Substitutions in a minibinder against ribosome hibernation promoting factor

The target is bacterial ribosome hibernation promoting factor.

Target sequence: MLFTITGKHIDITEAIRKHAEERTSKLPKYYDNINQVEVIIDGSQSGNTSVEIIARGEHSKLFVVTETGEDAYRCIDLAVHKLERQLRRKKGKERDNKHTGGVEQNIKAEEHGNAGYL

Starting binder sequence: QRRREEEERRRREQEERDQRRRQEMSAQLNAVIDEAGAGGDEEEVGRAASERYEEYTEMRRRDASVDDEERFAREFVRAVRRAIRESARRRRRQ

Predicted structure:
Amino acid sequence: MLFTITGKHIDITEAIRKHAEERTSKLPKYYDNINQVEVIIDGSQSGNTSVEIIARGEHSKLFVVTETGEDAYRCIDLAVHKLERQLRRKKGKERDNKHTGGVEQNIKAEEHGNAGYL
Amino acid sequence: QRRREEEERRRREQEERDQRRRQEMSAQLNAVIDEAGAGGDEEEVGRAASERYEEYTEMRRRDASVDDEERFAREFVRAVRRAIRESARRRRRQ
């Protein structure tokens, strides 16, 4: 997984980089198609930090979350948690669609033999 | 001294206004991205969203104005919602 971090109007210390990298390194456990994570930290507002996490996966999957607050470490933690929920929700939908053949019940079961319908 | 204090106050007020605009913009972008991810078959929708979001991120790295960011965000929302509609129409034709 490729990890990058960018700071706007804030110095990205080694401690912040390490924290963000460690917390995002586990994202593929929730959705194994994730191959790139970018963290953007914007400190342009005094006393108010904005953290954005952008996760990209195979088949052009895109997930974005943003958190704002006074503590960059907490914002990273909250953003990662929010992103984990999005990933789990997406994984569950993909599993359900695969089993049901979608809404129309016209999904071809040719790849699975004649177990399907239609 | 007084002038300096007034300029500082105006700067802080402008920063607060800009931050609120960015927060609203971020909420709109997140909602549209979540809508695109929730809507079923989304490879074409995902590509449109991913490509345009990369452009937006690049613009932000260049420290573009808040006005430019808002314009791009509106264009992003339109483009992603159009891709969702086109994907839905294509599925109905099958």

All structures and effects on binding described here are computational predictions rather than measurements.

Design 1. Carrying N30A, the binder is predicted to attach to the target more firmly. Asn30, on the binder's first helix, only grazes target Val64, Val65 and Thr66, whereas Ala30 packs against Val64. A small nonpolar side chain probably suits this valine better than an amide does. Binder Gln19 also gains a hydrogen bond to target Ser44. This design becomes the current lead.

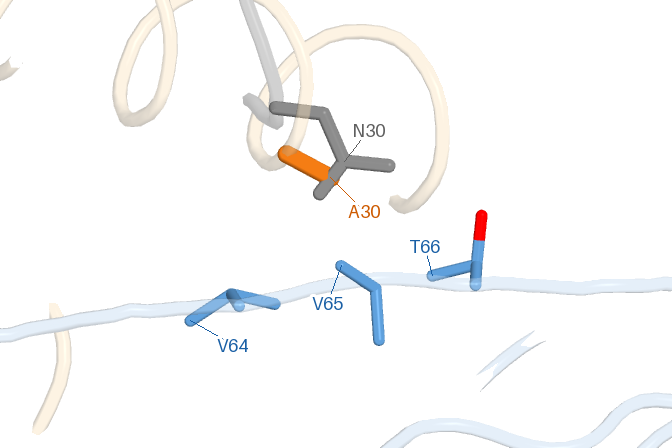
N30A beside target Val64, Val65 and Thr66, with the old side chain gray, the new one orange and target residues blue. Only one of the repeated predictions is pictured each time, with dashes for its possible hydrogen bonds; the discussion ignores those that don't recur across predictions.

Design 2. If R60Y were made, binding would probably be compromised. Arg60, on the binder's second helix, forms a salt bridge with target Glu52. Tyr60 finds no lasting contact, and the binder adopts a different pose, suggesting that the charge pair helps position it. Arg60 stays.

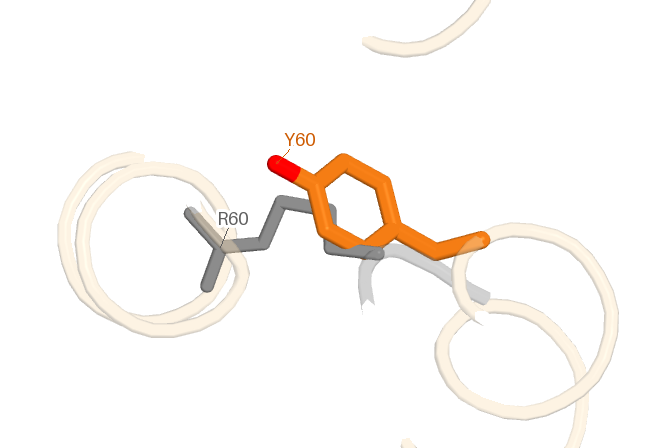
R60Y, with the old binder laid onto the new pose and no target residue close enough to be drawn.

Design 3. When A30I+A38R is introduced, the modelled complex is weaker. Binder Ile30 still packs on target Val64, but Arg38 merely brushes target Lys93, to which Ala38 made a backbone hydrogen bond. The pose shifts, breaking the binder's Gln19 hydrogen bond to target Ser44 and its Asp34 salt bridge to target Arg89. Extra bulk at either site, or a positive charge near lysine, could be responsible. Neither substitution is kept.

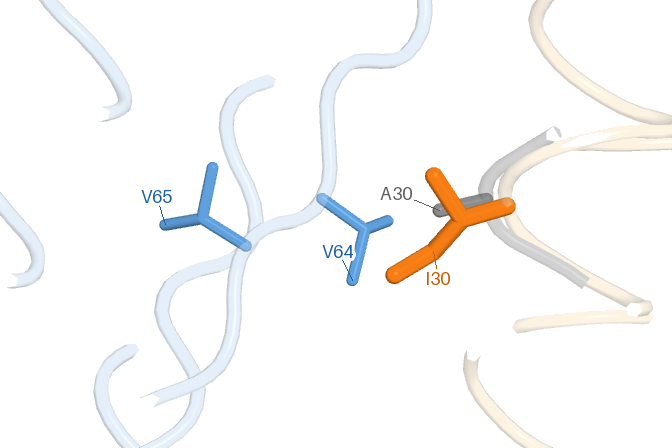
A30I near target Val64 and Val65, with the old binder laid onto the new pose.

Design 4. Here is what R61Q does to the binder: it leaves predicted affinity about unchanged. Binder Arg61 gives up its salt bridge with target Glu38, and Gln61 lies only loosely against target Thr6 and Ile40. That bridge apparently contributes little. Design 1 remains the current lead.

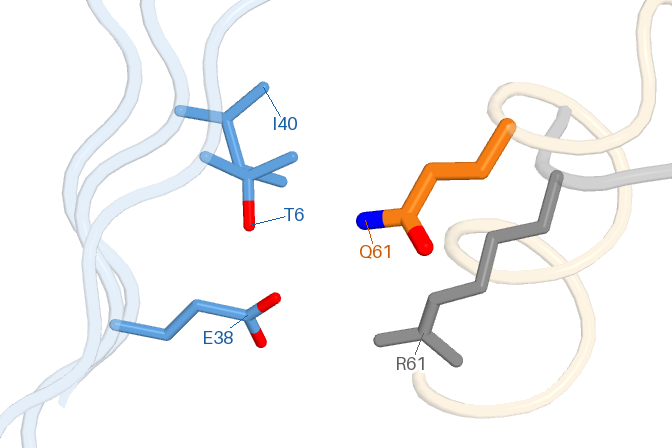
R61Q with target Thr6, Glu38 and Ile40.

Design 5. Carrying G37N, the binder is expected to attach far more firmly. Gly37, late in the binder's first helix, makes only glancing contact with target Lys90 and Lys93. Asn37 hydrogen-bonds to the backbone of target Leu62 and packs on Phe63, so a short polar side chain seems well sized to reach this strand. Binder Gln23 also gains a hydrogen bond to target Thr68. This is now the current lead.

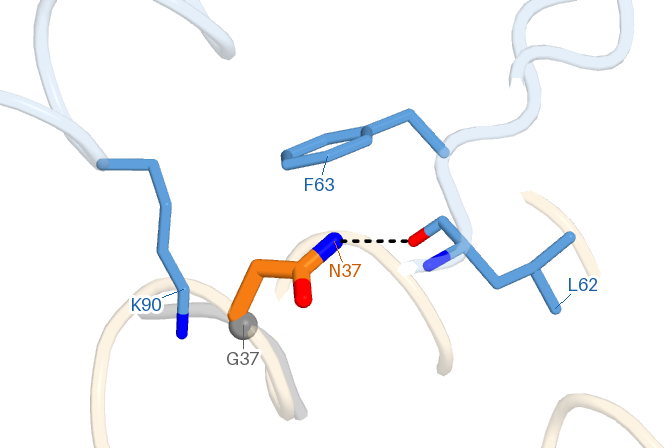
G37N with target Leu62, Phe63 and Lys90.

Design 6. With R20Q+N37Y, binding would probably be severely compromised. Binder Tyr37 retains the hydrogen bond to the target's Leu62 backbone but packs on Leu62 instead of Phe63, while Gln20 loses the faint contact Arg20 had with target Gln45. Binder Asp34 and Ala38 lose contacts with target Gln86 and Lys93, and binder Arg22 approaches the like charge of target Lys8. The ring may fit poorly, though the two substitutions are not separated here. Both are dropped.

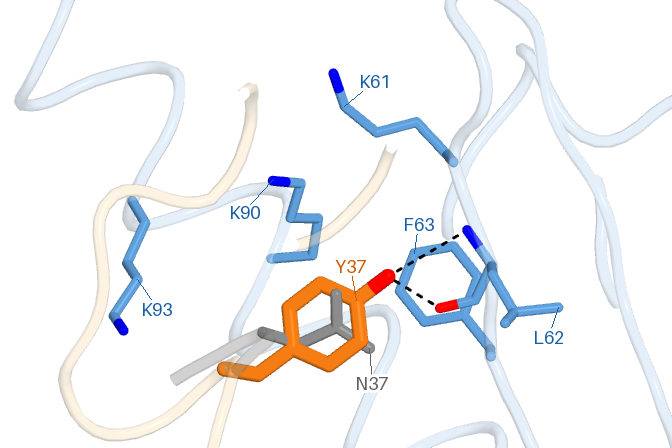
N37Y among target Lys61, Leu62, Phe63, Lys90 and Lys93.

Design 7. When Q23Y+R61H is introduced, the computed complex is about as tight as before. Binder position 23 trades hydrogen bonds to target Ser50 and Thr68 for ring packing across Ser50, Thr66, Glu67 and Thr68. Binder His61 packs on target Thr6 and hydrogen-bonds to Glu38, which Arg61 hardly reaches in the current lead. The new contacts bring no net gain, and design 5 stands.

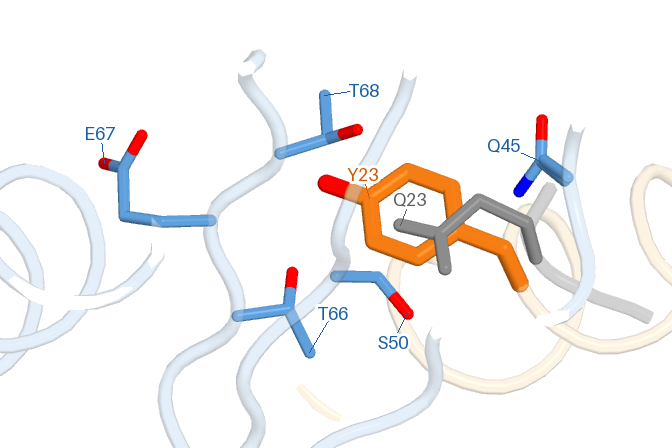
Q23Y with target Gln45, Ser50, Thr66, Glu67 and Thr68.

Design 8. The effect of R20L+Q23F is to keep predicted affinity roughly level. Binder Leu20, like Arg20, only skims target Gln45. Phe23 replaces the binder's Gln23 hydrogen bonds with packing on target Thr66, Glu67 and Thr68. This patch of strand seems to accept polar and aromatic partners about equally. Neither substitution is retained.

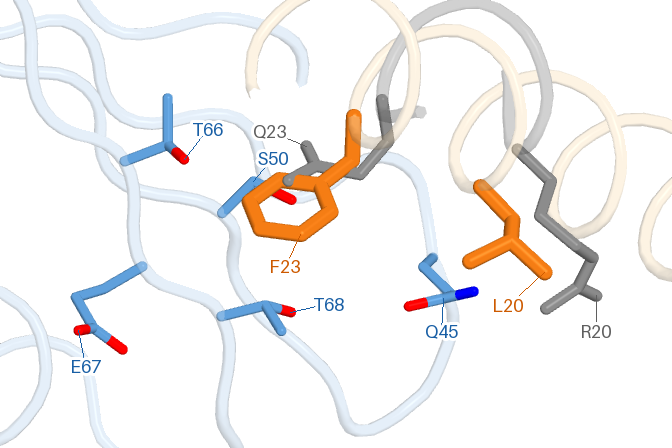
Q23F and R20L with target Gln45, Ser50, Thr66, Glu67 and Thr68.

Design 9. Carrying R61Y, the binder is predicted to attach less firmly. Where binder Arg61 scarcely meets target Glu38, Tyr61 hydrogen-bonds to Glu38 and Thr6 and packs on Thr6. Binder Asp41 gains a salt bridge to target Lys90, while binder Gln23 loses its hydrogen bond to target Thr68. These contacts do not readily explain the decline. Arg61 stays.

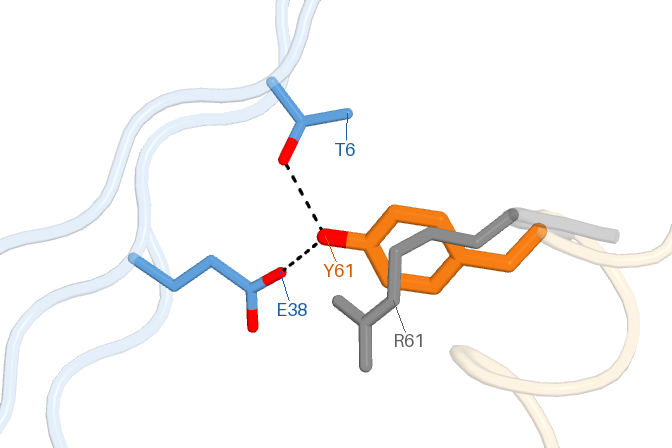
R61Y with target Thr6 and Glu38.

Design 10. If E16V were made, binding would probably be little affected. Binder Glu16 sits at the fringe of target Ser46, and Val16 is just as loosely placed by Gln45. The hydrogen bond from binder Gln23 to target Thr68 disappears again, this time without evident cost, so its loss alone is unlikely to explain design 9. The current lead is still design 5.

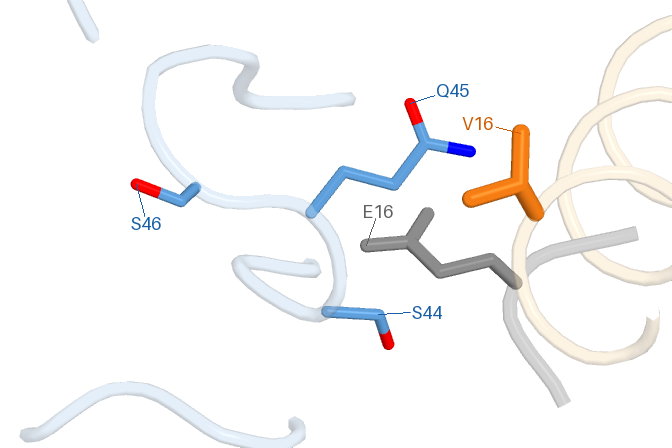
E16V beside target Ser44, Gln45 and Ser46.

Design 11. When E42L+R60F is introduced, the predicted complex is weaker. In the binder's loop, Glu42 packs on target Lys90 near the like-charged Glu94, whereas Leu42 has no stable partner. Binder Phe60 packs on target Lys8, Ile40 and Asp42 and makes a backbone hydrogen bond to Lys8, but the Glu52 salt bridge is gone and the pose shifts. This echoes design 2, although Leu42 may share the blame. Both are discarded.

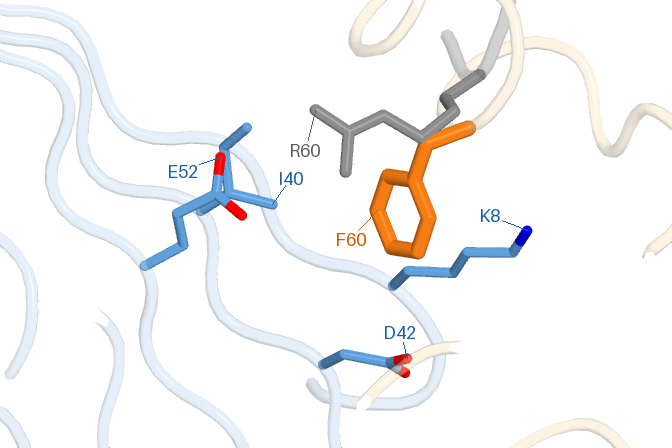
R60F with target Lys8, Ile40, Asp42 and Glu52.

Design 12. Here is what G46H+S50Y does: it raises predicted affinity. On the binder's second helix, Gly46 hardly reaches target Ser60, while His46 packs on Ser60 and Lys61 and hydrogen-bonds to Lys90. Binder Tyr50 exchanges the serine's hydrogen bond to target Arg56 for packing on Arg56 and Ser60, and binder Asp41 gains a salt bridge to target Lys90. The larger side chains plausibly fill open space, but their shares cannot be separated. Both enter the current lead.

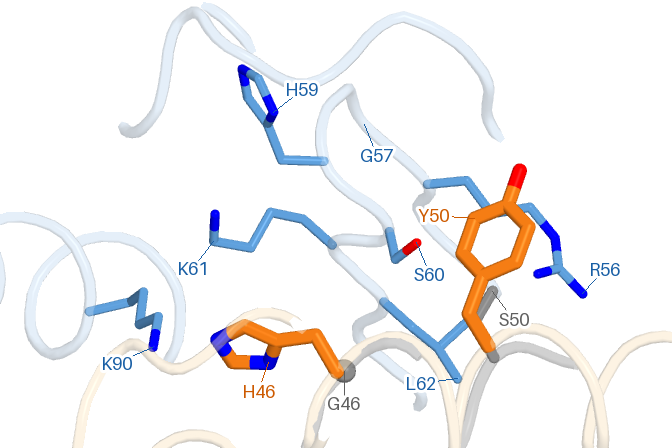
S50Y and G46H with target Arg56, Gly57, His59, Ser60, Lys61, Leu62 and Lys90.

Design 13. Carrying Q23R, the binder is expected to attach with about equal firmness. Binder Gln23 now rests only lightly near target Gln45, Asn48, Ser50 and Thr68. Arg23 hydrogen-bonds to Gln45 and packs on Ser50, yet position 23 again appears tolerant. Design 12 remains the current lead.

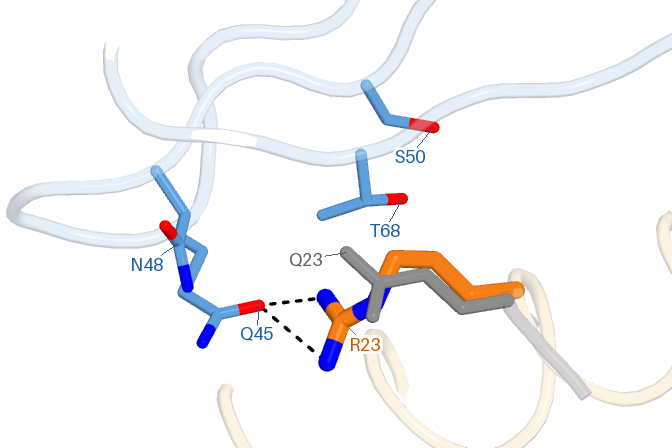
Q23R with target Gln45, Asn48, Ser50 and Thr68.

Design 14. If Q19W+Q23R were made, binding would probably be improved. Binder Gln19 packs on target Ser44 and Gln45, whereas Trp19 spreads over Gly43, Ser44, Asn48, Thr49, Ser50 and Thr68 and hydrogen-bonds to Asp42, including its backbone. Replacing the loosely engaged Gln23, binder Arg23 forms a salt bridge with target Asp42 and both packs on and hydrogen-bonds to Ser50. Binder Glu15 and Glu16 gain hydrogen bonds to the target loop at Gln45 and Ser46. Since Q23R alone is neutral, the gain likely depends on Trp19, whose broad ring suits a surface of small residues. This becomes the current lead.

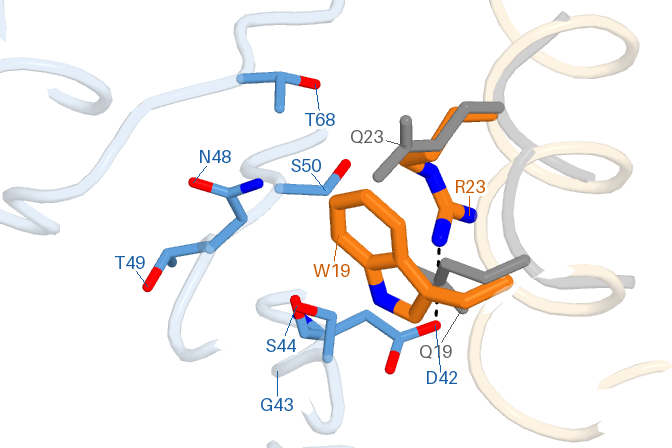
Q19W and Q23R with target Asp42, Gly43, Ser44, Asn48, Thr49, Ser50 and Thr68.

Design 15. When R12A+R21A is introduced, the modelled complex is essentially no different. Binder position 12 only brushes target Gln45 with either side chain, and position 21 has no consistent contact before or after. Both arginines seem dispensable for the interface, but the substitutions are not carried forward.

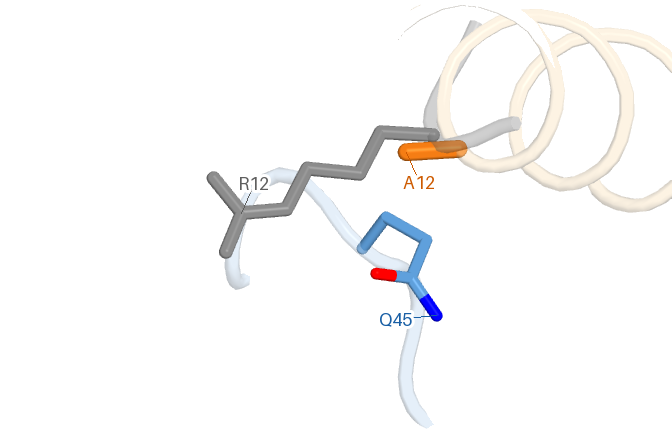
R12A near target Gln45.

Design 16. The effect of R12G is to leave computed affinity much as it was. Binder Gly12, like Arg12, stays at the margin of target Gln45, and new packing of binder Glu54 on target Arg56 brings no clear benefit. Design 14 stands.

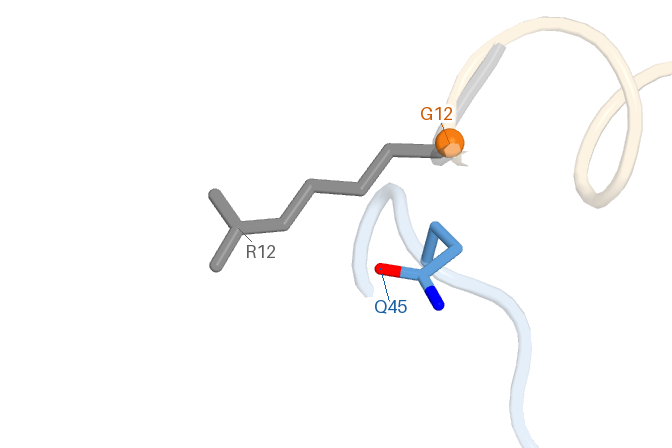
R12G near target Gln45.

Design 17. Carrying R23Y+R47K, the binder is predicted to attach about as firmly. Binder Tyr23 gives up the salt bridge to target Asp42 and the hydrogen bond to Ser50, packing instead across Ser50, Thr66, Glu67 and Thr68. Binder Lys47, like Arg47, only grazes target Ser60. Binder Trp19 adds packing on target Asp42, while binder Arg60 loses its backbone hydrogen bond to target Lys8. The Arg23 salt bridge thus looks replaceable. Neither substitution is kept.

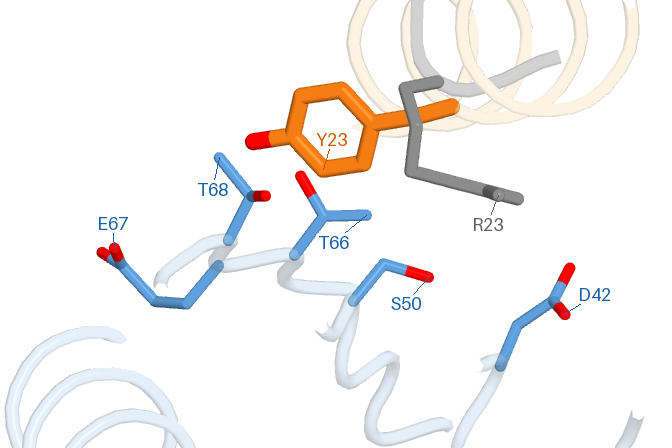
R23Y with target Asp42, Ser50, Thr66, Glu67 and Thr68.

Design 18. If N37W were made, binding would probably be compromised. Like Asn37, binder Trp37 hydrogen-bonds to the target's Leu62 backbone and packs on Phe63. It also lies against Lys61, Leu62 and Lys90, but the backbone hydrogen bond to Lys90 is lost, as is the packing of binder His46 on target Ser60 and Lys61. A new salt bridge from binder Asp63 to target Lys8 does not compensate. Taken with design 6, this suggests that large rings crowd the site. Asn37 stays.

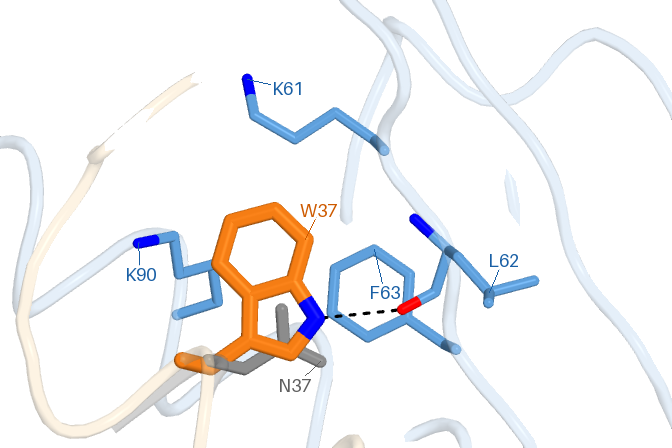
N37W with target Lys61, Leu62, Phe63 and Lys90.

The best overall is design 14, which carries Q19W+Q23R+N30A+G37N+G46H+S50Y. It is predicted to bind far more strongly than the starting binder, and its interface is modelled with confidence.

Final binder sequence: QRRREEEERRRREQEERDWRRRREMSAQLAAVIDEANAGGDEEEVHRAAYERYEEYTEMRRRDASVDDEERFAREFVRAVRRAIRESARRRRRQ

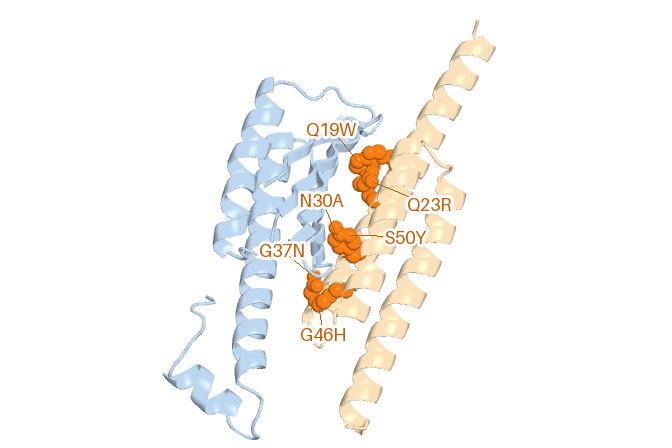
The whole final complex, with the target pale blue, the binder pale orange and side chains that differ from the start shown as orange spheres.

The predictions favor a binder that covers the target's strands with side chains sized to each site. On the binder's first helix, they favor tryptophan at 19 over the small residues around target Gly43 to Ser50, alanine at 30 against Val64, and asparagine at 37 reaching the Leu62 backbone. On the second helix, they favor histidine at 46 together with tyrosine at 50 around target Arg56 to Lys61, and arginine at 60 paired with Glu52. Binder Ile33 and Tyr53 pack on target Leu62 and Val64, and binder Asp34 pairs with target Arg89, though these positions are untested.

Binder position 23 accepts polar, charged or aromatic residues, and the substitutions tried at 12, 16, 21 and 47 make little predicted difference. The models disfavor large aromatics at 37, aromatics in place of Arg60, tyrosine at 61, and the combination of Ile30 with Arg38. Added contacts do not reliably improve predicted binding, particularly when they come with a shifted pose or displace a neighbor's interactions.